# Side-chain substitutions in a minibinder against PilT

An arginine on a helix of the bacterial twitching motility protein PilT met a cluster of acidic side chains on the starting design, a 75-residue minibinder. All structures and binding outcomes here are predictions, with no experimental measurement behind them.

Target sequence: MATYVITPEVALHLVRDGAATPAGHQLPAPTLLRSQLLSLLYGAVRRGELAERDAERALDAVRALRIRLLGDRVLQATAWRIAERLGLPDTLDAEYLALTRLQADALVTLDPALAAAAEGVVPTAPVEVLTGAHRPGGQGRA

Starting binder: QEPLSEEELRDKFIRYVRYSAEEEGKSKAFVKAMLAFLRERIAEFLEEFGGLDEDEFDEKFKKLFRAFARAEAAQ

Predicted structure:
């Protein structure tokens, strides 16, 4: 069993192909994920990339994932310190890094900027660990 | 105002122990020991912590962390 922090675009990736979340993994995320997901879907609808009905279905499908939305003062404090150390313009990416640092084994993201920010701060894992294409418990990780 | 579930408290203890251990320079072994101690007594701590607001939780946890650390150092 592993614990992976996920981002809004990863959550959408998981539901678009109907892939089930692999049994035995836990998926925490900052409460921020809920707002970012809504904004991402709204933008796609505005640009004509997604019908409004499909955005509603995506929201329902992501809610059916067992994402644990977490937030507290120690996550806030840790996110602030990470953002300061990395010189970030705000704390948003740092919330994902902070939660990974305090609660998870790795961060899974499809955003290259967040992946770069994670270097030297927290481990990352490829999205394939969530879709079953990766072979968890392989050599070197145990 | 809803009290924490056992699972929610276990998760919160993980974050609080790891955060405090980083602040105080405690080892991974210390973290493992403290989390095991809390897990063994989670029902008791749920009664004590589960209904606290954030200020009360933070203050009580700091006292618990320091007491555990003192007990570990005395061994």
């Amino acid at each position: 069993m592993a614990t992976y922090v996920i981002t809004p675009e990863v959550a959408l990736h998981l539901v678009r192909d109907g892939a089930a979340t692999p049994a035995g993994h836990q998926l925490p995320a900052p409460t921020l994920l809920r707002s970012q997901l809504l904004s991402l879907l709204y933008g796609a609808v505005r640009r004509g990339e997604l019908a409004e009905r499909d955005a509603e279905r995506a929201l329902d499908a992501v809610r059916a994932l067992r994402i644990r939305l977490l937030g507290d003062r120690v996550l806030q404090a840790t996110a602030w310190r990470i953002a300061e150390r990395l010189g970030l313009p705000d704390t948003l990416d740092a919330e994902y890094l902070a939660l990974t640092r305090l609660q998870a084994d790795a961060l899974v993201t499809l955003d290259p900027a967040l992946a770069a920010a994670a270097e030297g701060v927290v481990p990352t894992a490829p999205v394939e660990v969530l879709t079953g294409a990766h072979r968890p418990g392989g050599q070197g990780r145990a | 105002q809803e009290p924490l579930s056992e699972e929610e408290l276990r998760d919160k203890f993980i974050r609080y122990v790891r955060y405090s251990a980083e602040e105080e320079g405690k080892s991974k072994a210390f973290v493992k020991a403290m989390l095991a101690f809390l897990r063994e007594r989670i029902a008791e701590f749920l009664e004590e912590f589960g209904g606290l607001d954030e200020d009360e939780f933070d203050e009580k946890f700091k006292k618990l962390f320091r007491a555990f650390a003192r007990a570990e150092a005395a061994q």

That arginine, target R73, formed salt bridges with E54, D55 and D58 on binder helix 3. Binder helix 1 supplied the remaining contacts, running from target R68 past D72, V74, L102 and Q103 to R81 and R101. Each candidate was built on the baseline, the best design so far, and compared with it.

## I14M

The predicted effect of I14M was positive. On helix 1, isoleucine had only grazed target L102 and Q103, whereas methionine packed against Q103, probably helped by its longer, flexible chain. Binder R15 stopped packing on target D72. The substitution entered the baseline.

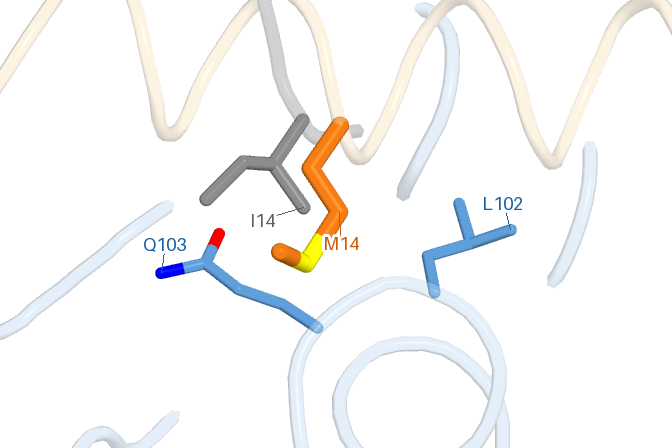
I14M beside target L102 and Q103, with the old side chain gray, the new one orange and target residues blue. These views use one predicted model apiece and draw its polar contacts as dashes; the description keeps to bonds found in a majority of the models.

## K12L

K12L left computed binding about level. The helix 1 lysine had no stable target contact, and leucine packed on target D72. A nonpolar group probably gains little beside a carboxylate, and the baseline kept K12.

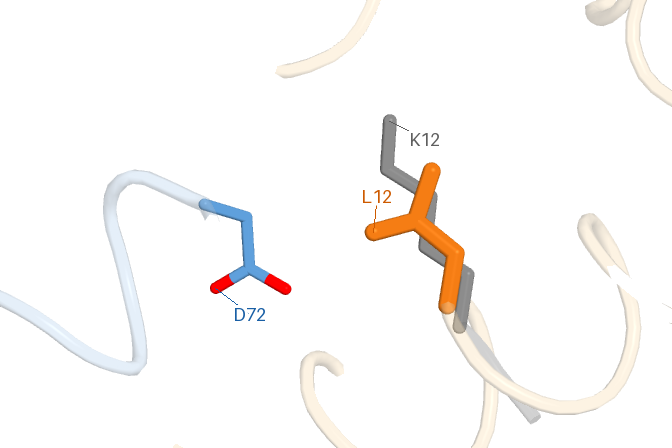
K12L near target D72.

## E54Y

Computed binding went down sharply with E54Y. Glutamate had packed on target R73, formed a salt bridge with it and hydrogen-bonded to its backbone. Tyrosine packed on target D72 and R73 but made neither polar bond, suggesting that a large ring suited this charged spot poorly.

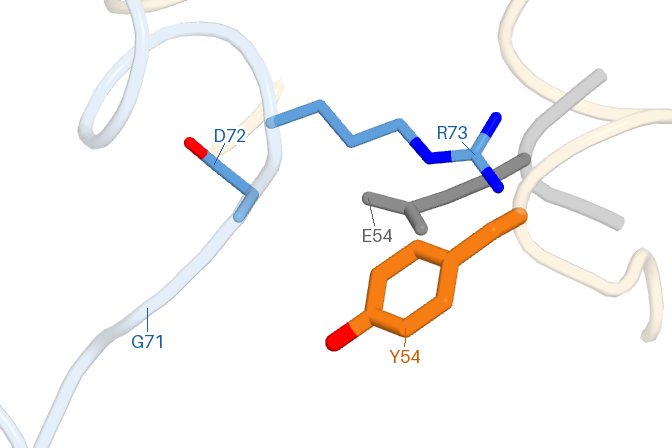
E54Y with target G71, D72 and R73.

## Y19W + E22S

Y19W + E22S was computed to be strongly unfavorable. On helix 1, tyrosine had rested against target V74, A77, R81 and L102; tryptophan kept V74 and A77 but traded the others for T78. Serine, short and neutral, lost the glutamate's packing and salt bridge with target R101. Either substitution, or both, could have been responsible.

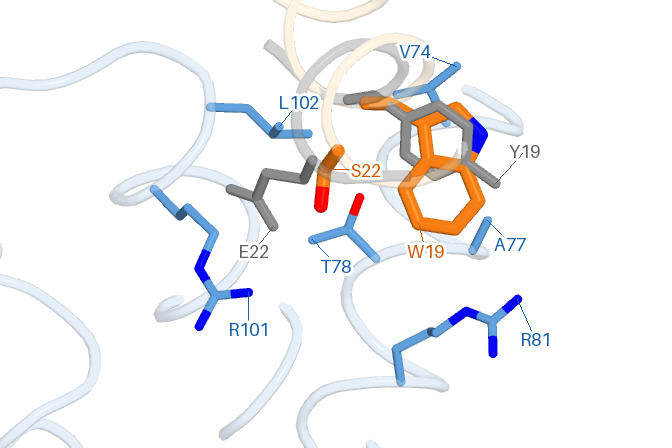
Y19W + E22S with target V74, A77, T78, R81, R101 and L102.

## D11N

With D11N, computed binding went up. Asparagine kept the aspartate's packing on target Q103 while giving up its salt bridge to target R68. A neutral amide may sit more comfortably against glutamine, though the contacts alone did not explain the gain. N11 joined M14 in the baseline.

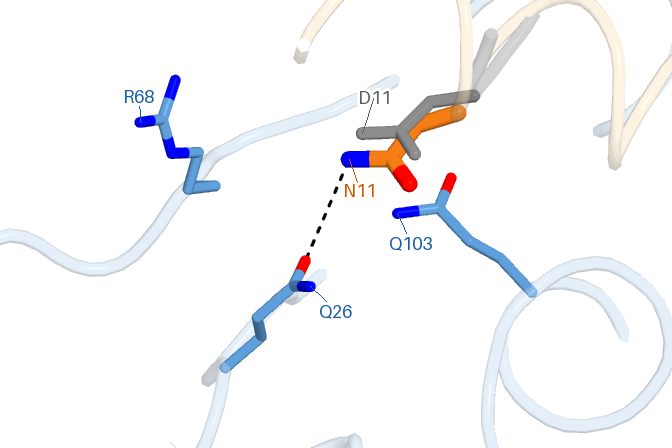
D11N with target Q26, R68 and Q103.

## K12L + K32D

The predicted effect of K12L + K32D was negligible. Lysine and leucine at binder position 12 both merely brushed target D72, and position 32, on helix 2, made no lasting target contact with either charge. Neither substitution was kept.

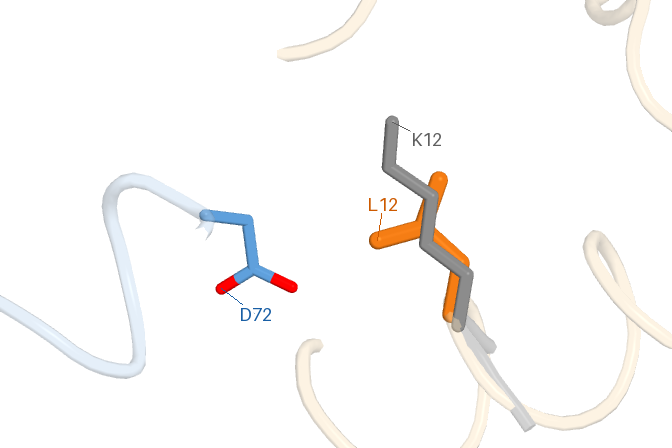
K12L beside target D72.

## E54W

E54W had a strongly negative predicted effect. Like tyrosine, tryptophan lay against target D72 and R73 without the glutamate's salt bridge or backbone hydrogen bond. Binder E7 gained a hydrogen bond to target Q26, but binder R15 and Y19 lost their packing on target L70 and L102, respectively. The bulky ring may have shifted how helix 1 sat.

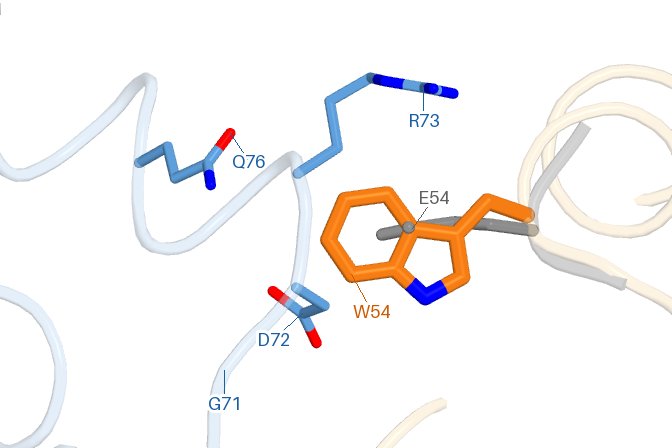
E54W with target G71, D72, R73 and Q76.

## M14N + E54Y

Computed binding went far down with M14N + E54Y. In the baseline, methionine had packed on target Q103 and glutamate had engaged target R73. The candidate could not be placed reliably, so its contacts were unknown. E54Y had already been costly alone, leaving the effect of M14N unresolved.

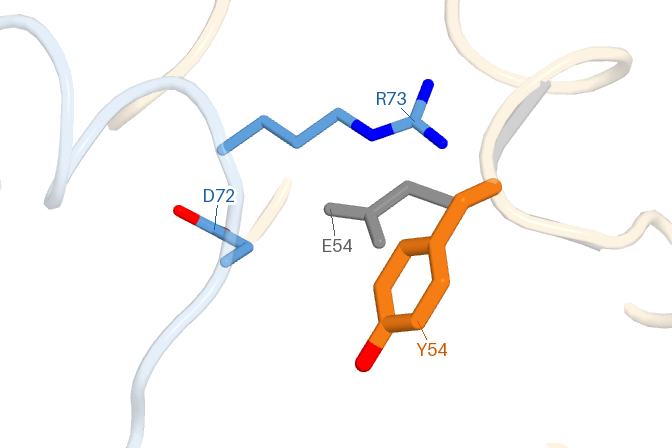
E54Y near target D72 and R73, with the candidate laid onto the baseline's pose.

## K12N + R15M

K12N + R15M was computed to be highly unfavorable. Binder position 12 still only skimmed target D72. Binder R15 had packed on target L70, L75, L102 and Q103, with a salt bridge to D72 and a hydrogen bond to Q103. Methionine packed on L75, L99, L102 and Q103 but made neither bond.

Elsewhere, binder N11 gained a backbone hydrogen bond with target Q103, while binder E7 lost its salt bridge to R68 and Y19 its packing on L102. R15M seemed the likelier cause, though it was not tested alone.

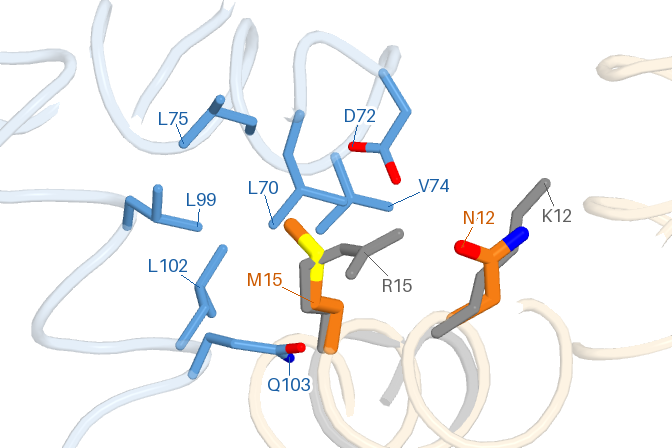
K12N + R15M with target L70, D72, L75, L99, L102 and Q103.

## E7D

E7D made little difference to computed binding. Near the start of helix 1, the shorter aspartate lost the glutamate's salt bridge to target R68 and found no steady partner. That ion pair apparently contributed little. The baseline kept E7.

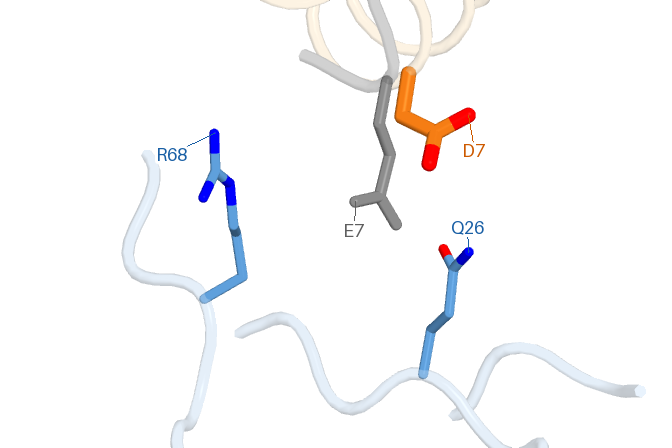
E7D with target Q26 and R68.

## E54D

The predicted effect of E54D was roughly neutral. Aspartate hardly reached target R73, giving up the glutamate's salt bridge and backbone hydrogen bond. Losing those bonds therefore seemed insufficient to explain the aromatic results; staying small and acidic may have mattered more. E54 remained.

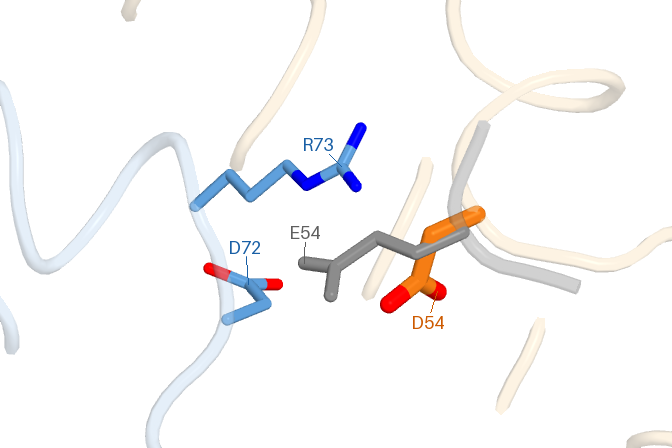
E54D beside target D72 and R73.

## R15Q

R15Q sent computed binding steeply down. Arginine had lain across the target's leucines while bonding to D72 and Q103. No dependable binding arrangement emerged for glutamine, which is shorter and uncharged and plausibly could not fill both roles.

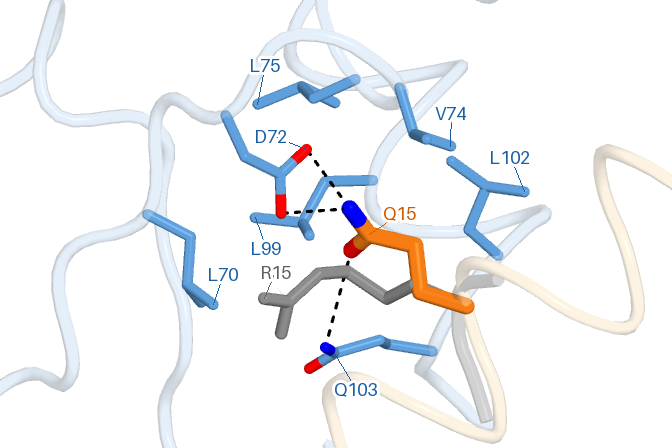
R15Q with target L70, D72, L75, L102 and Q103.

## R18M

For R18M, the predicted effect was large and negative. This helix 1 arginine had packed on target L102 and hydrogen-bonded to its backbone. Methionine preserved the packing but has no side-chain donor, and neighboring binder Y19 also lost contact with L102. The hydrogen bond may have held this stretch of helix in place.

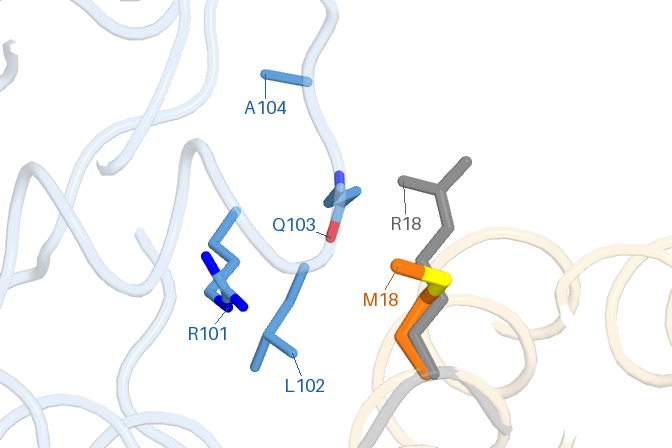
R18M with target R101, L102, Q103 and A104.

## E54L

E54L was computed to be very unfavorable. Leucine retained packing on target R73 without the glutamate's polar bonds, and binder Y19 again came away from target L102. Since leucine is far smaller than tryptophan, the problem probably involved hydrophobic character or lost charge, beyond size alone.

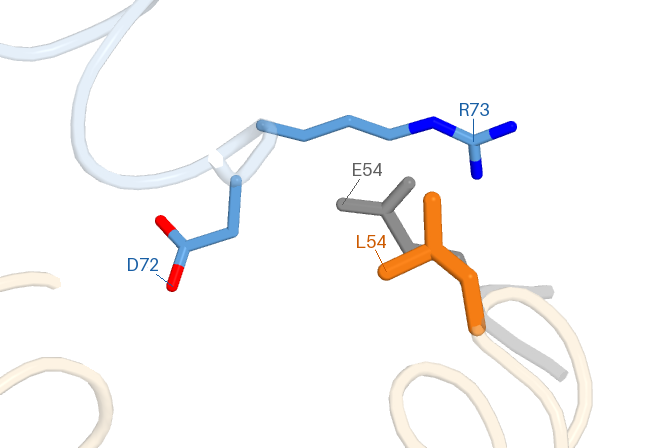
E54L beside target D72 and R73.

## S20Y + E23I

Computed binding went up with S20Y + E23I. Neither serine nor tyrosine at helix 1 position 20 touched the target consistently. Isoleucine replaced the glutamate's salt bridge to target R81 with packing, plausibly using the nonpolar part of the arginine. Binder E54 also lost its salt bridge to target R73. Neither substitution could be credited separately, and both entered the baseline.

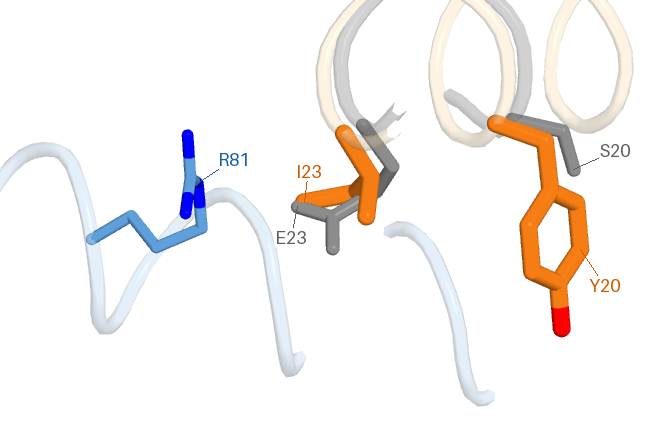
S20Y + E23I with target R81.

## R15H

The predicted effect of R15H was severely negative. Histidine kept the arginine's packing partners and hydrogen-bonded to target D72 and Q103, but the D72 salt bridge disappeared. Binder N11 gained a hydrogen bond to target Q103, while binder Y19 lost target L102. As with methionine and glutamine, a shorter, largely uncharged side chain seemed unable to stand in for arginine.

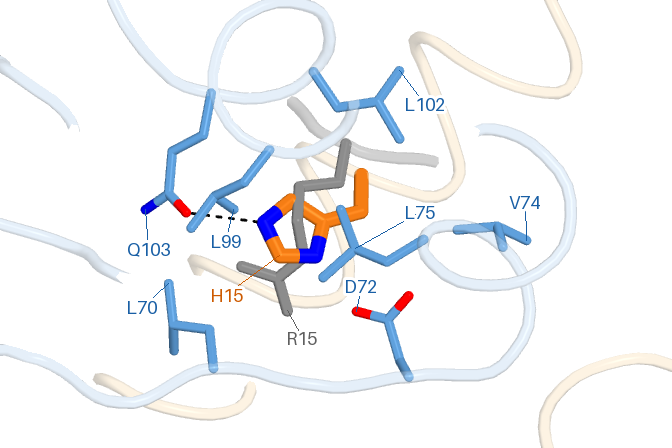
R15H with target L70, D72, L75, L102 and Q103.

## I23V

Computed binding held about steady with I23V. Isoleucine had packed on target R81, whereas the smaller valine made only glancing contact, so close packing there appeared dispensable. The baseline kept I23.

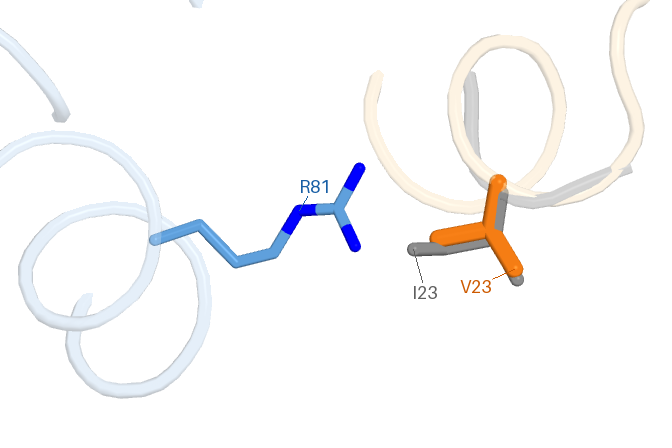
I23V beside target R81.

## The final design

The best design carried D11N + I14M + S20Y + E23I. Its computed binding was far above that of the start, and its interface was predicted with confidence.

Final binder: QEPLSEEELRNKFMRYVRYYAEIEGKSKAFVKAMLAFLRERIAEFLEEFGGLDEDEFDEKFKKLFRAFARAEAAQ

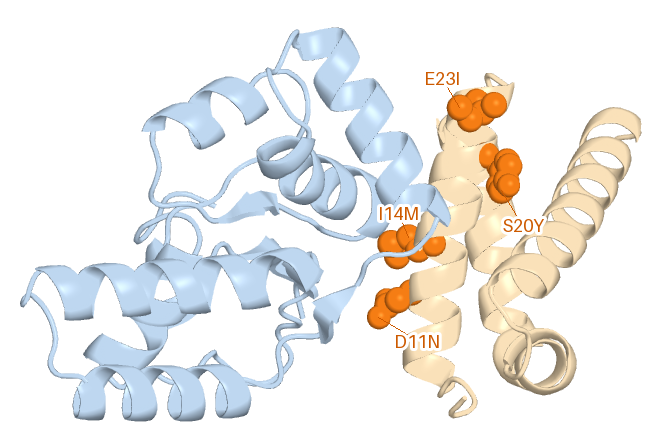
The final complex, with the target pale blue, the binder pale orange and side chains that differ from the start as orange spheres.

## What the predictions favored against PilT

The predictions favored arginine at binder positions 15 and 18. R15 combined packing on the target's leucines with a salt bridge to D72, and R18 bonded to the target's L102 backbone. Replacements lacking these bonds fared much worse, even when they packed well.

Binder Y16 and Y19 covered target V74, and Y19's contact with target L102 vanished in several of the poorest candidates. Y19 and E22, which paired with target R101, looked worth preserving, although they were only changed together.

Facing target R73, the predictions favored glutamate or aspartate at binder position 54, beside the untested D55 and D58. Aromatic residues and leucine were the ones to avoid there.

Predicted gains came from methionine at binder position 14 and asparagine at 11, both against target Q103, and from tyrosine at 20 together with isoleucine at 23, where valine served about as well. The substitutions tried at positions 7, 12 and 32 mattered little. Salt bridges were unequal in apparent value: those to target R68 and R81 could be given up, while every candidate that replaced the arginine paired with D72 fell sharply in computed binding.